# Fitting an antibody to an acidic patch on acyl carrier protein

How do you grip a surface crowded with carboxylates? Aspartate and glutamate are comfortable in water, and a binder that covers them has to replace the hydrogen bonds they give up. Our target, an acyl carrier protein from a Gammaproteobacteria bacterium, poses this problem where a glutamate-rich helix runs into an acidic loop, with hydrophobic side chains close by.

Target sequence: MTDSQQIEQRIKRIIADKTKLDEADLHAGLNLEESGLDSFARIELILVIEEEFDIELSDSESANVATIADIVTLIAAKVGT

Starting antibody Fv, heavy and light chains: VH: QVQLVQSGAEVKKPGSSVKVSCKASGGTFSNHPISWVRQAPGQGLEWMGWIRAGFGVTNYAQKFQGRVIITADESSNTAYMELNSLKSEDTAVYYCAKTRRVLIRVGGRAYARLLTIWGQGTMVTVSS VL: DIVLTQTPLSLPVSLGDQASISCRSSQSLLSSNGNTYLHWYLQKPGQSPKLLIYKVSNRFSGVPDRFSGSGSGTDFTLKISRVEAEDLGVYFCSQSLEGLRWTFGAGTKLELK

A model of the two together, with the target as the first chain:
């Protein structure tokens, strides 16, 4: 399992755990806003991700996240540093 | 709370290697960096590097690049620091340490990642 | 690497004195995100370092308010308004501007006259 696949699986678990979205409907291309993730849920998701991976996401970085794939890419870059 | 427990003191000859272990308990650290910091007697602190165990990603201080190898065993929650080609100048206490996120302000996303969890230290003495 | 220079290296005091320790950085520790990544640790004899102050002026949990930090850019100061016996030890400044690539000052030993 690649690092990106590990991150993706973990992100799907976090989303399903913190929201009412069904894990079976979560895929890399899913647009978070269009799936019903409101602004509070997005803020909560970012905070959980930062704690889970011990990384720092700026407001501009987190604002540019639209899909699960965007999150995975951002996390993969951050854990390298 | 995460606790870091290190292996015992070692006495080594010049030219040899040492491998110090650091076991985490009370939580997981697979995705979090575990840092190694040393302190020669009466001297300051030197950061050596860190590892994110779950990814196998390492980052080394320039001074130690090529001499230090940081590894981890996820199944035992243990990180290792190996220092090669030991010299008398490598006599020091070696610490493992972990960052935690510390919230600066309530109601905001202001925080700091800081070394707040430290192992007890491992004395490594290099002498002939 | 970012070099931190502490002065003085030794600071003899009497209990109840005010103490002041300086840390100068070889480059600004101000990030583009507006944070300044300068921290202070205290190491008592035979112990691991303990976080005291982070991001210039924020006291870590359990740190008494007689400790205060100040400064900006490259020049920083730790002050103790009334030194107590438990404050004796070695104080280190540290930086994390470039992520988790820590560097530390050489330390200031706070000791009784």
């Amino acid at each position: 399992m690649t690092d990106s696949q590990q991150i993706e699986q973990r992100i799907k678990r976090i989303i399903a755990d913190k929201t009412k979205l069904d894990e079976a409907d979560l895929h890399a291309g899913l647009n978070l806003e269009e799936s019903g993730l409101d602004s509070f849920a997005r803020i909560e998701l970012i905070l959980v991700i930062e704690e889970e991976f011990d990384i720092e996401l700026s407001d501009s970085e987190s604002a540019n996240v639209a899909t699960i794939a965007d999150i995975v890419t951002l996390i993969a870059a951050k854990v390298g540093t | 709370q995460v606790q870091l427990v290190q292996s015992g003191a070692e006495v080594k000859k010049p030219g040899s290697s040492v491998k110090v272990s650091c076991k985490a308990s009370g939580g997981t650290f697979s995705n979090h960096p575990i840092s190694w910091v040393r302190q020669a007697p009466g001297q300051g602190l030197e950061w050596m590097g860190w590892i994110r165990a779950g990814f196998g990603v390492t980052n080394y201080a320039q001074k130690f690049q090529g001499r230090v190898i940081i590894t981890a065993d996820e199944s035992s929650n243990t990180a290792y620091m190996e220092l090669n080609s030991l010299k008398s100048e490598d006599t020091a206490v070696y610490y493992c340490a972990k960052t935690r996120r510390v919230l600066i302000r309530v109601g905001g996303r202001a925080y700091a990642r800081l070394l707040t969890i430290w192992g007890q230290g491992t004395m490594v003495t290099v002498s002939s | 690497d970012i070099v931190l220079t502490q002065t003085p290296l030794s600071l003899p005091v009497s209990l109840g004195d005010q103490a002041s320790i300086s840390c100068r950085s070889s480059q600004s520790l101000l990030s583009s995100n507006g944070n300044t990544y300068l921290h202070w640790y205290l190491q008592k004899p035979g112990q691991s370092p303990k976080l005291l102050i982070y991001k210039v002026s924020n006291r870590f949990s359990g740190v008494p308010d007689r400790f205060s930090g100040s400064g900006s850019g490259t020049d920083f100061t730790l002050k103790i308004s009334r030194v107590e016996a438990e404050d004796l030890g070695v104080y280190f400044c540290s930086q994390s501007l470039e992520g988790l690539r820590w560097t530390f000052g050489a330390g200031t030993k706070l000791e009784l006259k």

All structures and outcomes here come from computational predictions of the interface, not from measurements. Residues are numbered sequentially along each chain, not by an antibody scheme.

At the start, the heavy chain reaches the target's Glu50 to Glu56 stretch and its C-terminal tail, while light Tyr37 meets target Glu56. Each round is compared with the baseline, the best design so far.

## Round 1: heavy Arg113→Tyr / light Tyr37→Val

Would heavy Arg113→Tyr / light Tyr37→Val loosen the antibody's hold? Yes, the prediction is far worse.

In the baseline, heavy Arg113 hydrogen-bonds to the backbone of target Asp54 and rests against Ile55, while light Tyr37 bonds to target Glu56. The variant has no reliable binding position. Removing a positive charge and a hydroxyl beside this acidic loop could both be costly.

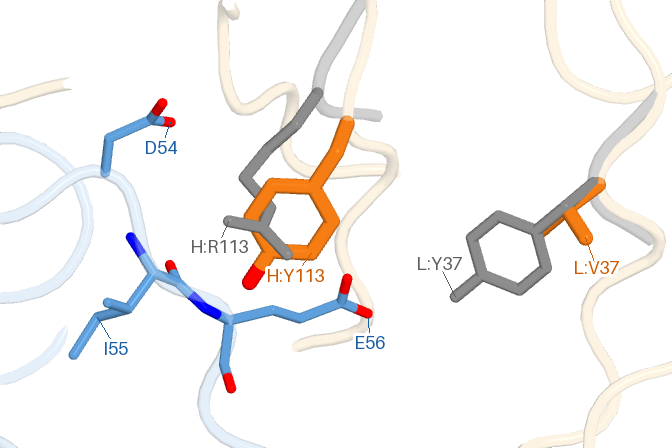
Heavy Arg113→Tyr / light Tyr37→Val laid onto the earlier pose near target Asp54, Ile55 and Glu56, with old side chains gray, new ones orange and target residues blue. These views use one predicted model apiece and draw its polar contacts as dashes; some don't hold up in repeat predictions, and the text doesn't count them.

## Round 2: heavy Phe55→Tyr / light Ser31→Tyr

Where does heavy Phe55→Tyr / light Ser31→Tyr stand against the baseline? Far behind, by prediction.

Heavy Phe55 lies against target Asp3, Ile7, Phe53 and Val79, a mostly greasy patch that may not welcome a hydroxyl. Light Ser31 has no lasting contact, though tyrosine adds bulk there. The modelled complex is too uncertain to blame either one.

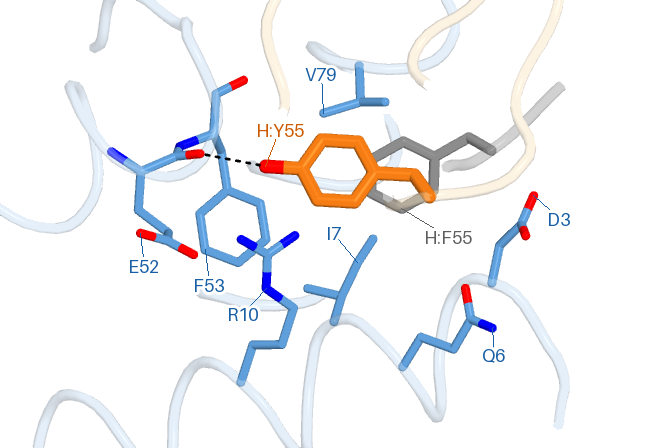
Heavy Phe55→Tyr near target Asp3, Ile7, Phe53 and Val79.

## Round 3: heavy His32→Thr / heavy Arg109→Asn

Would heavy His32→Thr / heavy Arg109→Asn mature affinity? No, predicted affinity erodes badly.

Heavy His32 bonds to the backbone of target Glu51 and Glu52, and heavy Arg109 forms salt bridges with target Glu50 and Asp59. Both replacements are shorter and uncharged, so they probably cannot span the same gaps. No trustworthy arrangement emerges.

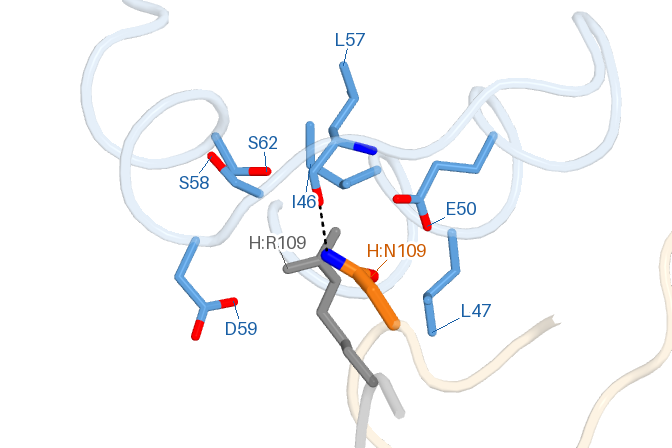
Heavy Arg109→Asn near target Leu47, Glu50, Leu57 and Asp59.

## Round 4: heavy Arg52→Gly / heavy Arg109→Tyr

What affinity change is expected from heavy Arg52→Gly / heavy Arg109→Tyr? A large decrease.

Heavy Arg52, in CDR-H2, ties together the backbones of target Phe53, Asp54 and Val79. Glycine has no side chain to do that, and tyrosine cannot supply the salt bridges of heavy Arg109. Either loss could explain why the model cannot place the antibody with confidence.

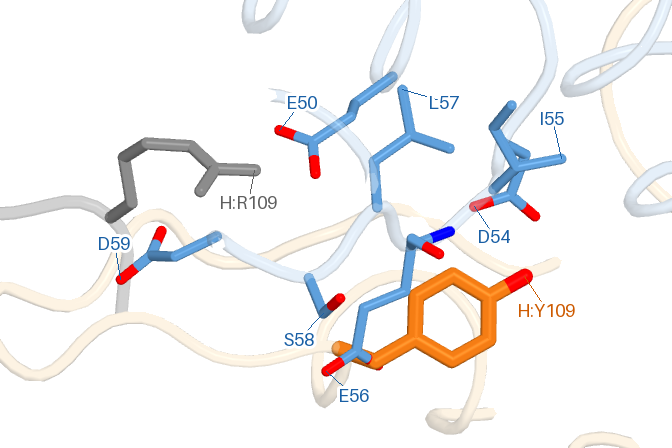
Heavy Arg109→Tyr laid onto the earlier pose near target Glu50, Leu57 and Asp59.

## Round 5: heavy Pro33→Leu / heavy Tyr111→Lys / light Asn33→Asp

Does heavy Pro33→Leu / heavy Tyr111→Lys / light Asn33→Asp reduce affinity? Yes, the computed drop is steep.

Heavy Pro33 sits against target Asp54, heavy Tyr111 bonds to target Glu50, and light Asn33 grazes target Glu56. The variant's placement is unresolved. Leucine brings greasy bulk to one carboxylate and aspartate brings like charge to another, both plausible liabilities.

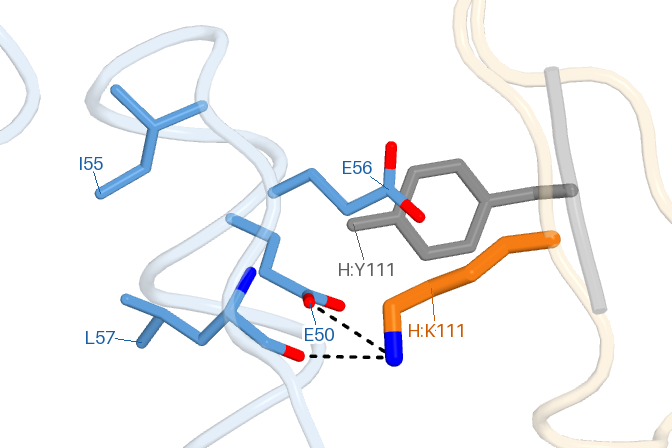
Heavy Tyr111→Lys near target Glu50, Ile55, Glu56 and Leu57.

## Round 6: heavy Pro33→Arg / heavy Leu103→Ile / light Leu100→Asn

Is heavy Pro33→Arg / heavy Leu103→Ile / light Leu100→Asn a weaker or stronger partner? Stronger, the prediction suggests.

Where proline only leaned on target Asp54, heavy Arg33 makes a salt bridge and bonds to its backbone. It also donates a hydrogen bond from its own backbone NH, which proline lacks. Heavy Arg113 trades its backbone bond for salt bridges with target Glu51 and Asp54.

The other two mutated positions make no lasting contact, so arginine is the likeliest contributor, though it is not tested alone. All three mutations enter the baseline.

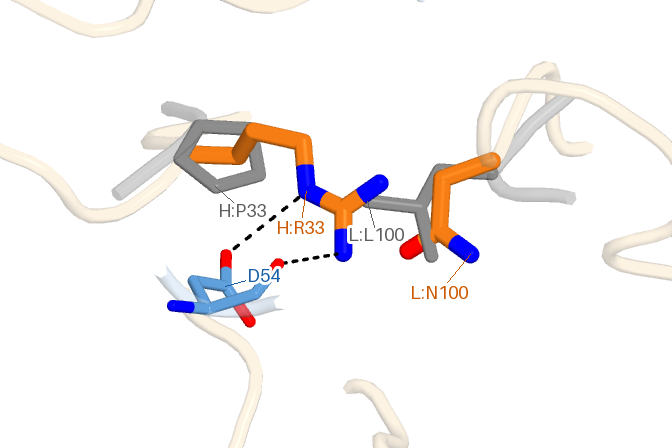
Heavy Pro33→Arg and light Leu100→Asn, with target Asp54.

## Round 7: heavy Phe55→Tyr / heavy Thr99→Tyr

Would heavy Phe55→Tyr / heavy Thr99→Tyr compromise the grip? Yes, the modelled hold weakens.

Heavy Tyr55 keeps target Asp3, Ile7 and Val79 but loses Gln6 and Phe53. Heavy Thr99 bonds to target Asp54, whereas tyrosine only brushes it, perhaps because its hydroxyl sits too far out. Bonds from heavy Asn31 to target Glu52 and heavy Arg52 to target Val79 also disappear.

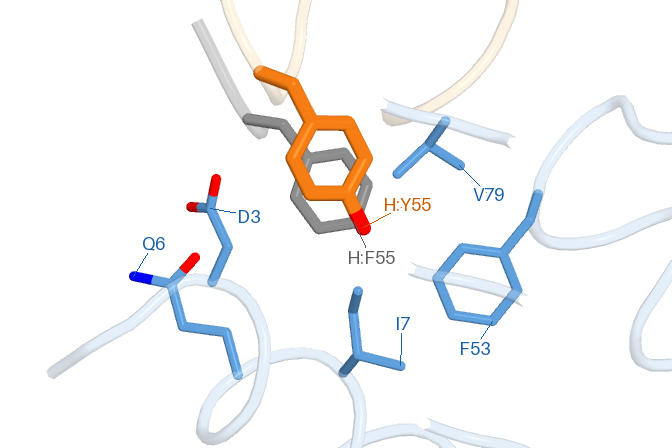
Heavy Phe55→Tyr near target Asp3, Gln6, Ile7, Phe53 and Val79.

## Round 8: heavy Trp50→Tyr / heavy Phe55→Leu

Where does heavy Trp50→Tyr / heavy Phe55→Leu fall relative to the baseline? The prediction puts it a long way back.

Heavy Trp50 covers target Thr81, and heavy Phe55 fills the patch around target Ile7 and Phe53. Both replacements are smaller, and no dependable complex results. Hydrophobicity may not be enough here without the breadth of the original rings.

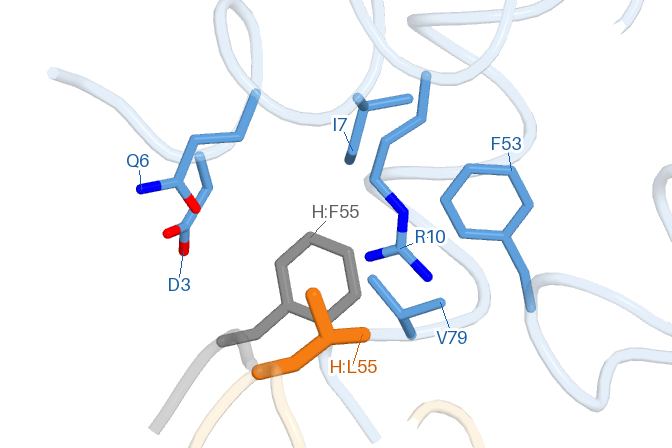
Heavy Phe55→Leu near target Ile7, Phe53 and Val79.

## Round 9: heavy Arg109→Ser / heavy Arg113→Leu

Is heavy Arg109→Ser / heavy Arg113→Leu an affinity-maturing change? No, computed affinity falls sharply.

In this baseline, heavy Arg109 just rests on target Leu47, while heavy Arg113 bridges target Glu51 and Asp54 and lies along Ile55 and Glu56. The variant finds no convincing position. Stripping two positive charges from CDR-H3 probably suits this acidic face poorly.

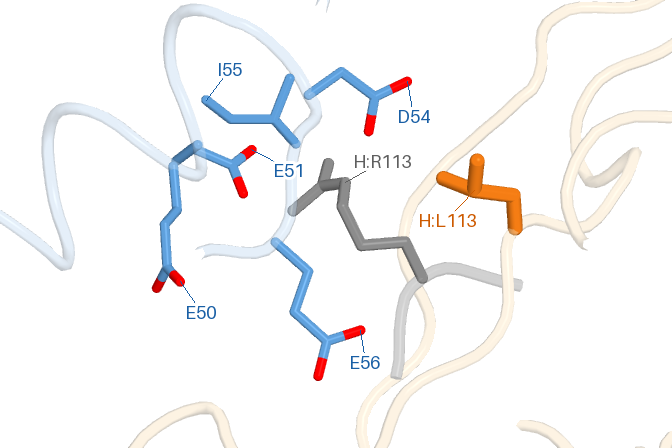
Heavy Arg113→Leu near target Glu51, Asp54, Ile55 and Glu56.

## Round 10: heavy Arg105→Ile / heavy Tyr111→Lys

How is affinity expected to change with heavy Arg105→Ile / heavy Tyr111→Lys? It increases.

Heavy Tyr111's hydrogen bond to target Glu50 becomes a salt bridge, and the lysine's carbon chain lies against target Leu47. Heavy 105 makes no persistent contact before or after. The same lysine appears in round 5, so that loss may reflect its companion mutations or the earlier background. Both mutations are carried forward.

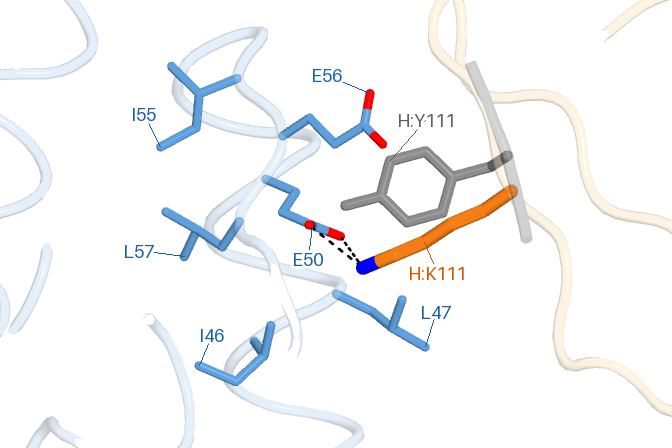
Heavy Tyr111→Lys near target Leu47, Glu50 and Glu56.

## Round 11: heavy Arg101→Lys / light Lys55→Arg

Does heavy Arg101→Lys / light Lys55→Arg lower affinity? Yes, according to the prediction.

Heavy Arg101 bonds to the backbone of target Leu47, but lysine only skims Leu47, Glu50 and Glu51. Light Lys55 has a salt bridge to target Glu56 that arginine fails to keep. Charge is conserved in both swaps, so reach and shape seem to matter too.

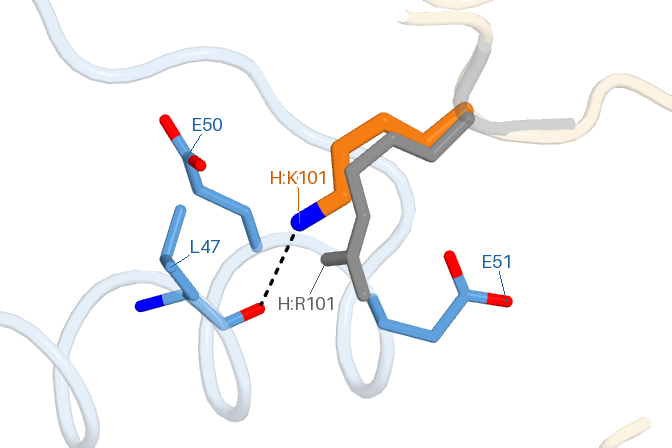
Heavy Arg101→Lys near target Leu47, Glu50 and Glu51.

## Round 12: heavy Arg101→Ile / heavy Arg113→Gln

Does heavy Arg101→Ile / heavy Arg113→Gln make a weaker or stronger partner? Weaker, as modelled.

Heavy Ile101 gives up the bond to target Leu47, instead touching Glu51 and bonding to it through its own backbone. Heavy Gln113 bonds to the backbone of target Ile55 but cannot replace the salt bridges to Glu51 and Asp54. Heavy Arg33 and Arg52 also lose bonds to the target backbone. The new neutral contacts apparently do not cover these losses.

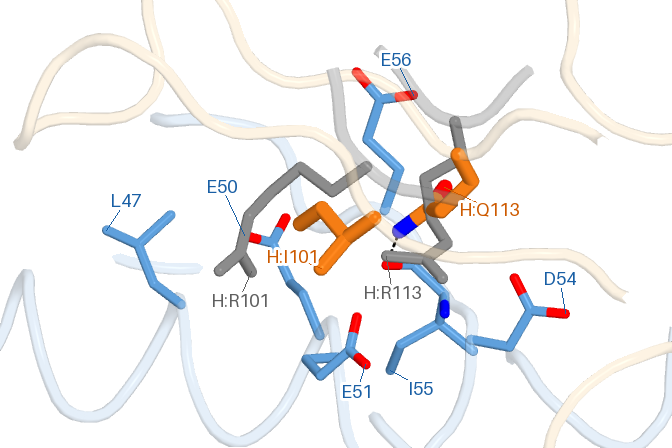
Heavy Arg113→Gln and heavy Arg101→Ile near target Leu47, Glu51, Asp54 and Ile55.

## Round 13: heavy Arg52→Lys / heavy Arg113→Tyr

Would heavy Arg52→Lys / heavy Arg113→Tyr undermine the hold? Yes, severely, the prediction says.

Lysine keeps the charge of heavy Arg52 but lacks the broad guanidinium group that reaches the backbones of target Phe53, Asp54 and Val79. Tyrosine removes the charge that heavy Arg113 offers target Glu51 and Asp54. With no credible complex to inspect, both remain suspects.

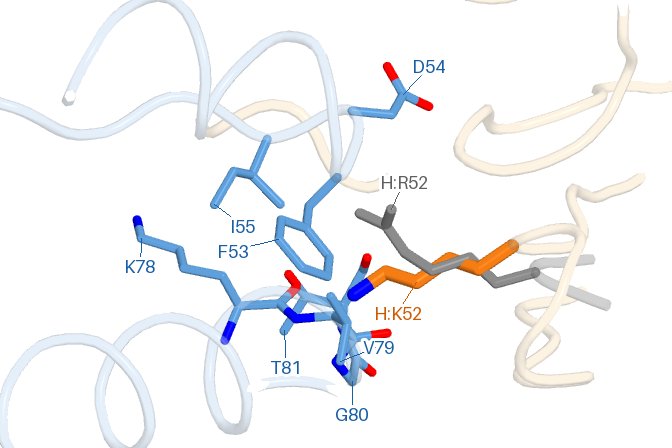
Heavy Arg52→Lys laid onto the earlier pose near target Phe53, Asp54 and Val79.

## Round 14: heavy Phe55→Tyr / heavy Thr99→Tyr / light Gly99→Asn

Where does heavy Phe55→Tyr / heavy Thr99→Tyr / light Gly99→Asn stand? Behind the baseline in predicted binding.

Heavy Tyr55 loses target Ile7 and Phe53, heavy Tyr99 forfeits the bond to target Asp54, and heavy Arg52 lets go of the Val79 backbone. Light 99 merely grazes target Thr81 either way. The echo of round 7 points toward the tyrosine pair.

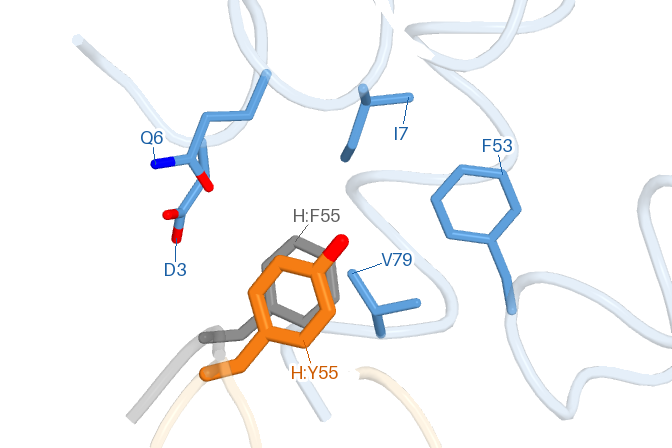
Heavy Phe55→Tyr near target Asp3, Ile7, Phe53 and Val79.

## Round 15: heavy Asn31→Val / heavy Arg33→His

Would heavy Asn31→Val / heavy Arg33→His count as affinity maturation? No, it brings a large predicted loss.

Valine cannot reproduce heavy Asn31's side-chain bond to target Glu52. Histidine, shorter and usually neutral, is an unlikely stand-in for heavy Arg33's salt bridge with target Asp54. With both CDR-H1 positions altered, the antibody's placement becomes unreliable.

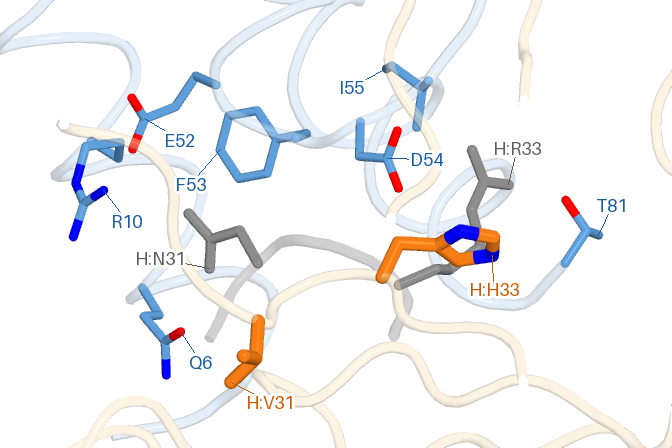
Heavy Arg33→His and heavy Asn31→Val laid onto the earlier pose near target Glu52, Phe53 and Asp54.

## Round 16: heavy Thr58→Ile / light Gly99→Asn

What is the expected effect of heavy Thr58→Ile / light Gly99→Asn on affinity? An increase.

Heavy 58 makes no regular contact, and light Asn99 only brushes target Thr81, as glycine does. Heavy Arg52 even loses its bond to target Val79, and heavy Lys111 its packing against target Glu50. The contacts do not explain the gain. Both mutations join the baseline.

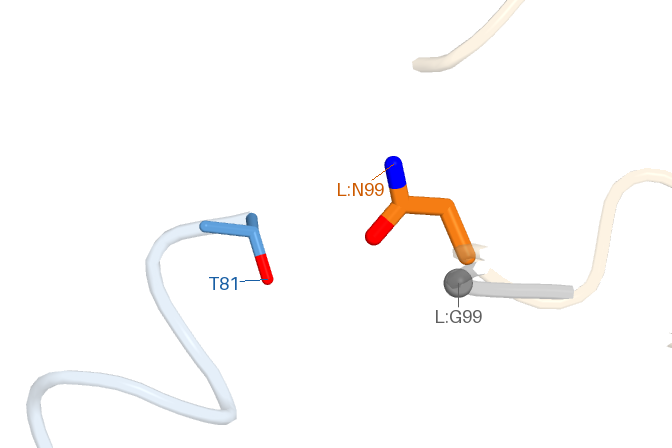
Light Gly99→Asn near target Thr81.

## Round 17: heavy Leu115→Glu / light Phe60→Leu

Does heavy Leu115→Glu / light Phe60→Leu reduce affinity? No, it raises predicted affinity.

Neither position holds a contact with the target before or after, but the pose shifts. Heavy Arg52 regains the backbone of target Val79, and heavy Arg101 leaves the Leu47 backbone to lie against Glu50 and Glu51. Bonds from heavy His32 to target Glu52 and heavy Thr99 to target Asp54 are lost. The effect is presumably indirect, perhaps through how the loops sit. Both mutations are kept.

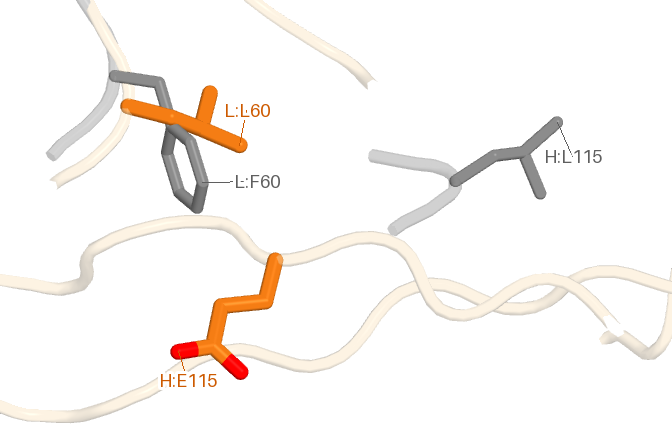
Heavy Leu115→Glu and light Phe60→Leu, with the old binder laid onto the new pose and no target residue close enough to draw.

## What this target asks of a binder

The round 17 design is the best overall, with a confidently modelled interface and far better predicted binding than the start. It combines the mutations from rounds 6, 10, 16 and 17.

Final sequence: VH: QVQLVQSGAEVKKPGSSVKVSCKASGGTFSNHRISWVRQAPGQGLEWMGWIRAGFGVINYAQKFQGRVIITADESSNTAYMELNSLKSEDTAVYYCAKTRRVIIIVGGRAKARLETIWGQGTMVTVSS VL: DIVLTQTPLSLPVSLGDQASISCRSSQSLLSSNGNTYLHWYLQKPGQSPKLLIYKVSNRLSGVPDRFSGSGSGTDFTLKISRVEAEDLGVYFCSQSLENNRWTFGAGTKLELK

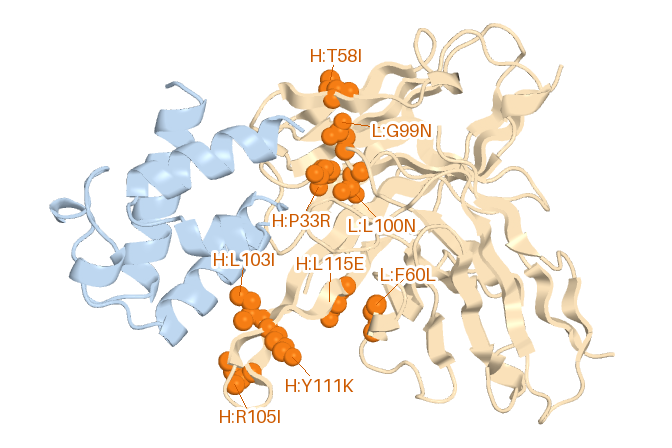
The final complex, with the target pale blue, the binder pale orange and side chains that differ from the start as orange spheres.

The predictions favor positive charge and hydrogen-bond donors around the acidic stretch. Heavy Arg33 and Arg101 form salt bridges with target Asp54, while heavy Arg52 bonds to the backbone of target Phe53, Asp54 and Val79. Heavy Asn31 and His32 engage target Glu52 and Glu51, and light Asn35, Tyr37 and Lys55 surround target Glu56.

Around that polar center, they favor hydrophobic side chains. Heavy Phe55 covers target Ile7, Phe53 and Val79, and heavy Trp50 meets target Thr81. In the final pose, heavy Ile103 reaches target Leu47 and Val48, and heavy Ile105 reaches target Phe40, contacts neither makes when introduced. Heavy Arg109, Lys111 and Arg113 no longer show steady contacts, so their earlier roles may depend on the pose.

The predictions discourage tyrosine or leucine at heavy 55, tyrosine at heavy 99, neutral replacements for heavy Arg109 or Arg113, and treating lysine and arginine as interchangeable. Every round changes several residues, so these warnings are inferred from combinations. The pattern they support is a binder with well-placed donors for the carboxylates and exposed backbone, and close-fitting hydrophobic groups on either side.